# Substitutions in a minibinder against a nucleoside triphosphate pyrophosphohydrolase family protein

Target, a nucleoside triphosphate pyrophosphohydrolase family protein: MEISKYQEIATRTHNDELNLNESITCYGLGLTQSTDNVTDLIKQHMFCNVPIDKGIMINELSEALWNIANLTNVLGINLDEIAGHSVNTILMNKPNQTINLDNGIKQGDKVLFQGSKYLVDGSIGNLLLISNDKDDRQVTVQDVKKVDKE

Starting minibinder, 94 residues: ETMEEAFRVLYVMLGIGYSVKSLKKVAQLALASVPADSEDAKLLRELIQKFQDLEDNGEDPEENIEKTIDAADNTWEKQNGLSGGAARKFYKKR

The two are predicted to dock like this:
């Protein structure tokens, strides 16, 4: 199952009469509950010598994923975007010869992306957060060209 | 309005099947958002205590939680001249 398809299914039960703050509260606290339940299973395993029940763990992790899908949906974020961000972080922490390294790009530099100028707001390895007056984007260093400092 | 939003969220979370621990957090957030000496704050402190009692006693069947929320919602509506149960309409079993 593709992650975007999962999010489509998971959000079918969303009550669209809730406003944004109500929705964020609901799904954010639901995510907290799911992770607390996972932690409780771990504590029982580590300190009470209880085996981890795989079925219960799948249930709690599936509830966490459902809350993430609904929270991101009300914020206008695709799960693909979140997974992509996580993949970029992983690749930056395990560099290889196939990843083009940056040109010395850092926060505060100006870069050209697809013909438009952007300011670099921050970076994590090869991942750049860039912005201008119209939008902000998350791109890789290999997608941009550094411009003169002045 | 803080109280209306809190009751709507409580009923939605109840319908999803969230634990009383999670519902208590909603009431705690609402309490932080109202004047400490208000009638709303008094009602929320009582609701939080009832949720705590349910959690402590392991008495958290959905019916008991529902009755607890209903009582608080009815009290709040009476204090504000309301009677429609508007927030309860958000309670939909999932």

The site on the target comprises a loop around Leu18, a helical stretch from Asn21 to Asp36, and another bearing Glu63, Trp66 and Asn67. All structures and binding outcomes described here come from computation rather than experiment.

Each mutant is made from and compared with the template, the best design up to that point. The first template is the starting minibinder, which cannot be placed reliably on the target.

## Histidine in place of Ser19

Histidine at this binder loop position is predicted to be harmful. It replaces a small hydroxyl side chain with a bulkier ring, but neither design has a dependable pose, so contacts cannot explain the result.

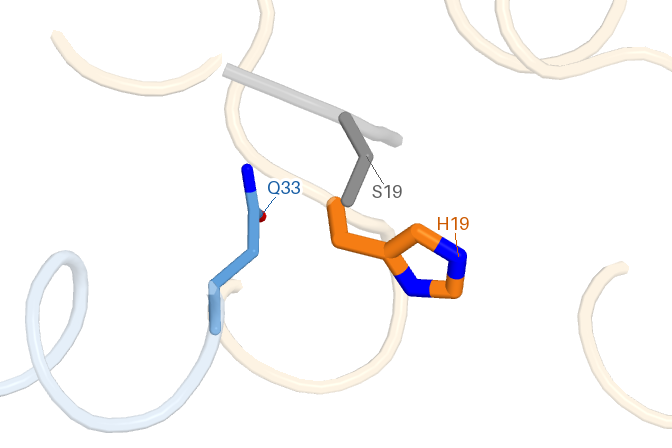
Histidine (orange) in place of binder Ser19 (gray), with target Gln33 (blue). In every panel, a dashed line is a polar contact in that particular model; only those that persist from model to model count as bonds in the text.

## Valine in place of Ile16

Shortening Ile16 to valine in binder helix 1 is predicted to be harmful. The side chain stays hydrophobic and branched, and the binding mode stays uncertain, leaving the cause unknown.

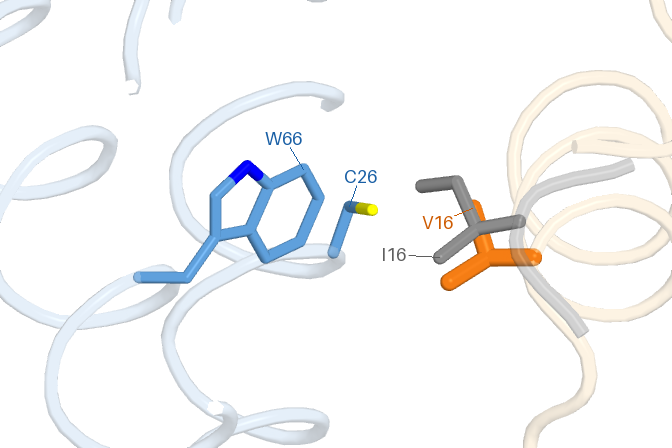
Valine in place of binder Ile16, with target Cys26 and Trp66.

## Lysine in place of Val9

This helix 1 substitution is also predicted to be harmful. A long, charged side chain may suit the position less well than a compact hydrophobic one, although no reliable contacts support that inference.

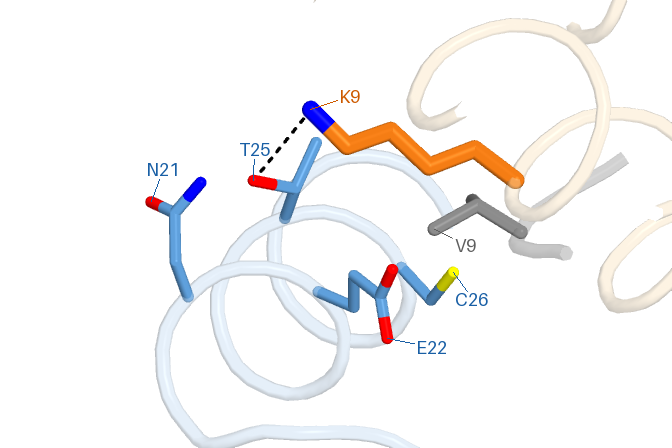
Lysine in place of binder Val9, with target Asn21, Glu22, Thr25 and Cys26.

## Alanine in place of both Val12 and Leu29

The two alanines together are predicted to be harmful. They remove hydrophobic bulk from binder helices 1 and 2, which could impair packing within the binder or against the target. The pose remains unresolved, and their effects cannot be separated.

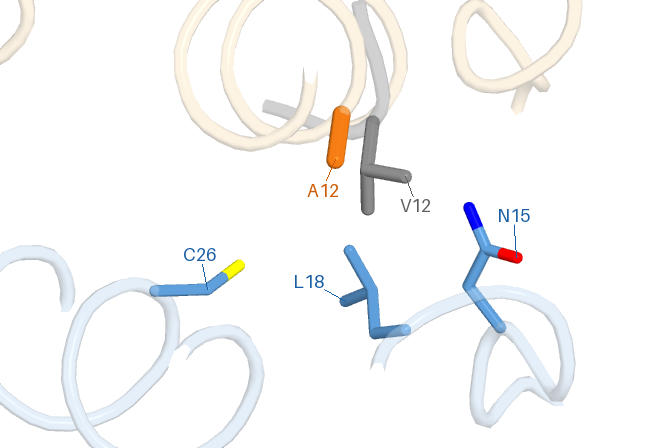
Alanine in place of binder Val12, with target Asn15, Leu18 and Cys26.

## Tyrosine in place of Glu5 and glutamine in place of Tyr18

The predicted effect of this pair is harmful. Binder helix 1 loses a negative charge, and the following loop loses an aromatic ring. Without a credible pose, neither change can be tied to a contact.

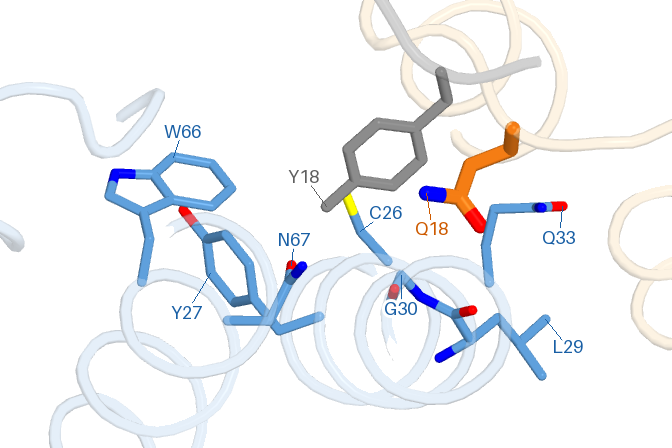
Glutamine in place of binder Tyr18, with target residues including Gly30, Gln33, Trp66 and Asn67.

## Serine in place of Ala41

Adding a hydroxyl at this position in binder helix 3 is predicted to be harmless. It brings no clear gain and leaves the placement uncertain, so the starting design remains the template.

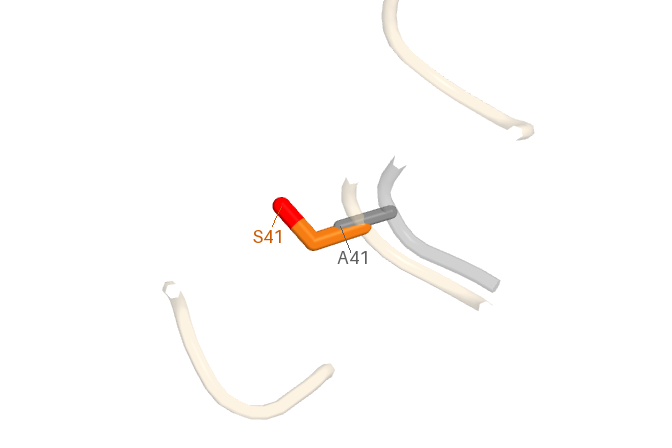
Serine in place of binder Ala41, with no target residue close enough to draw.

## Arginine in place of Ile16

Arginine here is predicted to be helpful, and the mutant becomes the template. The binder now takes a well-defined pose in which Arg16, on helix 1, lies against target Trp66. Arginine's long chain and flat guanidinium group suit aromatic surfaces. Since the shorter valine fares worse than isoleucine, reach may matter at this position.

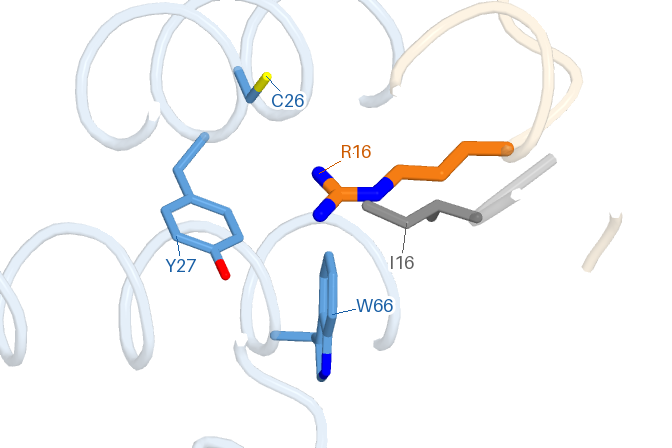
Arginine in place of binder Ile16, with target Cys26, Tyr27 and Trp66.

## Asparagine in place of Tyr18 and isoleucine in place of Val26

This double mutant is predicted to be harmful. In the template, binder Tyr18 rests on target Gly30 and Gln33 and hydrogen bonds to Asn67, while binder Val26 in helix 2 only grazes target Leu29. The mutant has no dependable pose. Asparagine is plausibly too short to cover the glycine and reach Asn67, although the larger isoleucine may contribute to the loss.

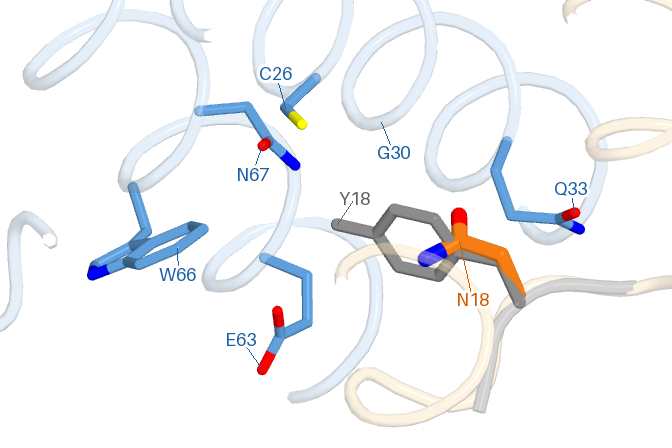
Asparagine in place of binder Tyr18, with target residues including Gly30, Gln33 and Asn67.

## Leucine in place of Glu5

Leucine at this helix 1 position is predicted to be very harmful. Binder Glu5 hydrogen bonds to target Asn19 and lies against target Glu22 despite their like charges. With leucine, the binder can no longer be placed reliably. The polar interaction, which leucine cannot make, appears to outweigh any relief from charge repulsion.

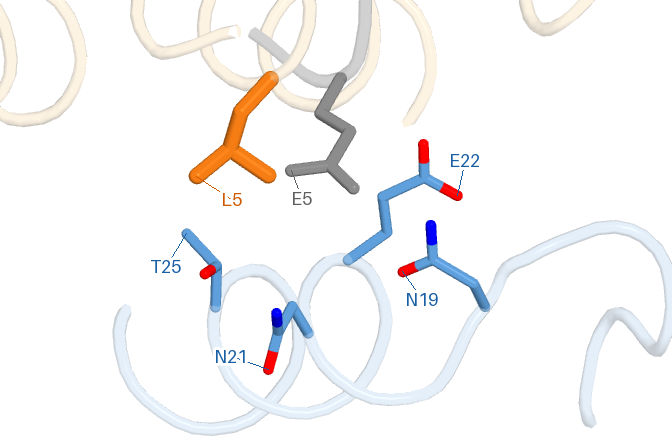
Leucine in place of binder Glu5, with target Asn19, Asn21, Glu22 and Thr25.

## Threonine in place of Ser22

This helix 2 substitution is predicted to be helpful and is carried forward. Threonine keeps serine's hydrogen bond to target Gln33 and adds packing against that residue, probably through its extra methyl group. Elsewhere, binder Met13 gains contact with target Cys26, and binder Lys25 forms a hydrogen bond to target Thr32, suggesting a closer overall fit.

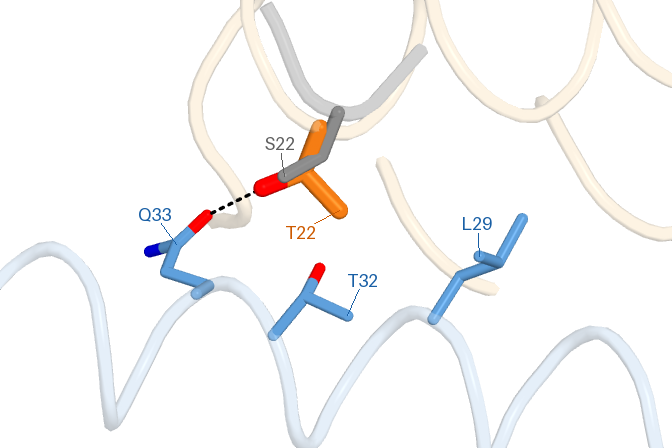
Threonine in place of binder Ser22, with target Leu29, Thr32 and Gln33.

## Lysine in place of Val12

Lysine at position 12 of helix 1 is predicted to be harmless. It preserves valine's contact with target Leu18 and also reaches Cys26, while binder Lys25 settles against target Thr32. The hydrocarbon part of lysine may stand in for valine. The added contacts yield no clear advantage, and the template keeps Val12.

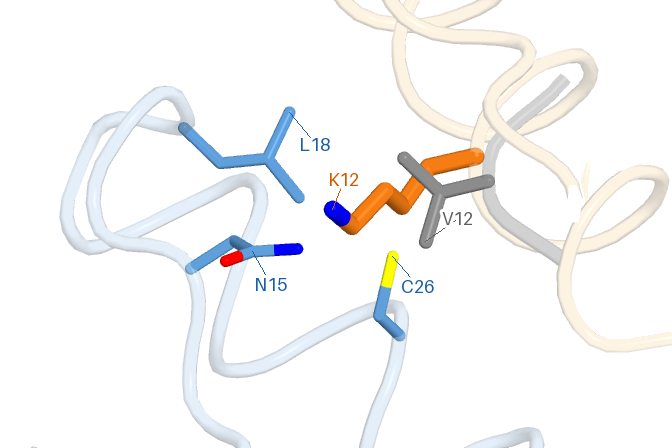
Lysine in place of binder Val12, with target Asn15, Leu18 and Cys26.

## Serine in place of Ala86

In binder helix 5, serine is predicted to be harmless and is not retained. Neither residue makes a persistent contact with the target, which fits the neutral outcome.

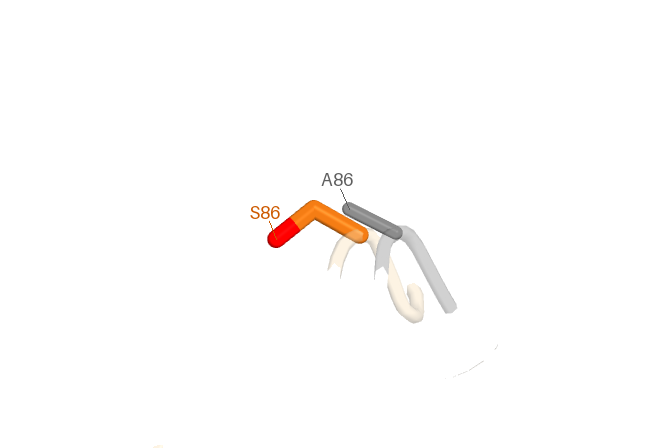
Serine in place of binder Ala86, with no target residue near enough to show.

## Phenylalanine in place of Tyr18 and isoleucine in place of Thr75

Together, these substitutions are predicted to be very harmful. Phenylalanine still covers target Gly30 and Gln33 but lacks the hydroxyl needed for the hydrogen bond to Asn67. Binder position 75, in helix 4, has no lasting target contact in either design. The lost bond is a plausible cause, but an effect of isoleucine on the binder's fold cannot be excluded.

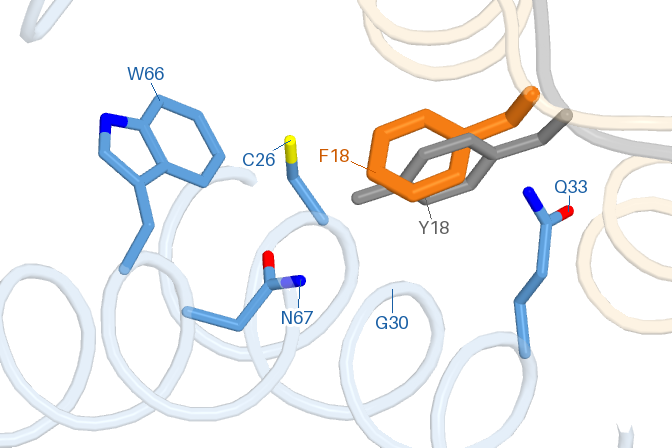
Phenylalanine in place of binder Tyr18, with target residues including Gly30, Gln33 and Asn67.

## Leucine in place of Met13 and asparagine in place of Ser19

This pair is predicted to be helpful, and both substitutions enter the template. Leucine in helix 1 contacts target Cys26 and Leu29, as methionine does. In the binder loop, asparagine keeps the backbone hydrogen bond to target Gln33 but loses serine's side-chain bond to it. Binder Tyr18 gains a hydrogen bond to target Glu63, while binder Lys25 loses its bond to Thr32. A subtle resettling of the interface may explain the benefit, which cannot be assigned to either substitution alone.

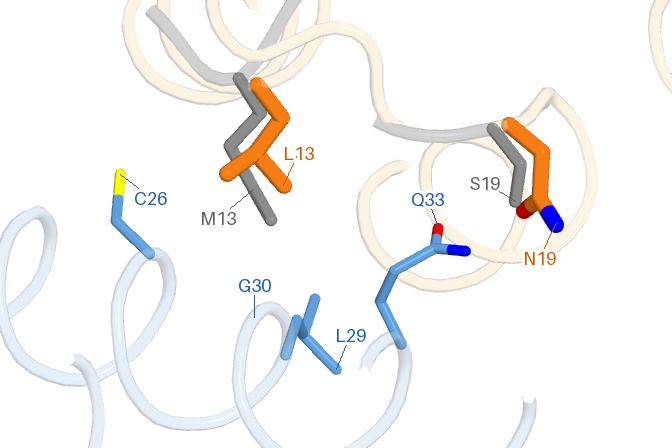
Leucine in place of binder Met13 and asparagine in place of Ser19, with target Cys26, Leu29, Gly30 and Gln33.

## Methionine in place of Glu1

At the binder's N-terminus, methionine is predicted to be helpful and is kept. Glutamate makes no stable target contact, whereas methionine rests against target Thr25. Its flexible, nonpolar side chain probably extends the packed surface.

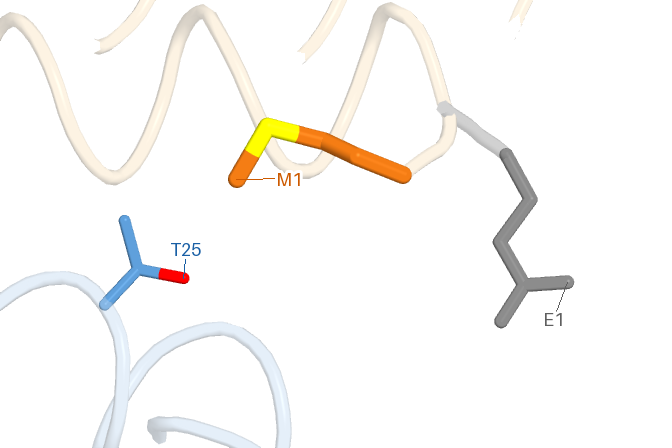
Methionine in place of binder Glu1, with target Thr25 and the old binder superimposed on the new pose.

## The resulting design

The best design carries Met1, Leu13, Arg16, Asn19 and Thr22. It ranks far above the start in predicted binding and has a confidently modelled interface.

Its sequence: MTMEEAFRVLYVLLGRGYNVKTLKKVAQLALASVPADSEDAKLLRELIQKFQDLEDNGEDPEENIEKTIDAADNTWEKQNGLSGGAARKFYKKR

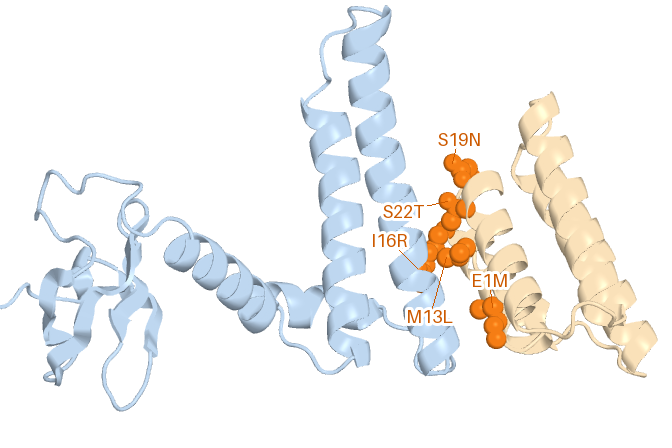
The final complex, with the target pale blue, the binder pale orange and side chains that differ from the start as orange spheres.

## What the target wants from a binder

The predictions favor nonpolar side chains at binder positions 1, 9, 12 and 13, covering target Leu18, Thr25, Cys26 and Leu29, although position 12 tolerates lysine. They favor arginine at 16 against target Tyr27 and Trp66, and tyrosine at 18, with its ring over target Gly30 and its hydroxyl bonded to Glu63 and Asn67. Binder Thr22 and the backbone at position 19 engage target Gln33, while binder Glu5 bonds to target Asn19.

In the final model, binder Arg8, Lys21 and Arg94 form salt bridges with target Glu22, Asp36 and Glu63, respectively, and binder Phe90 lies on target Glu17 and Leu18. No mutant tests these positions.

The predictions disfavor leucine at binder position 5 and, in the starting background, lysine at 9, valine at 16 and histidine at 19. They also argue for keeping Tyr18: every mutant that replaces it fares worse, though each carries a second substitution.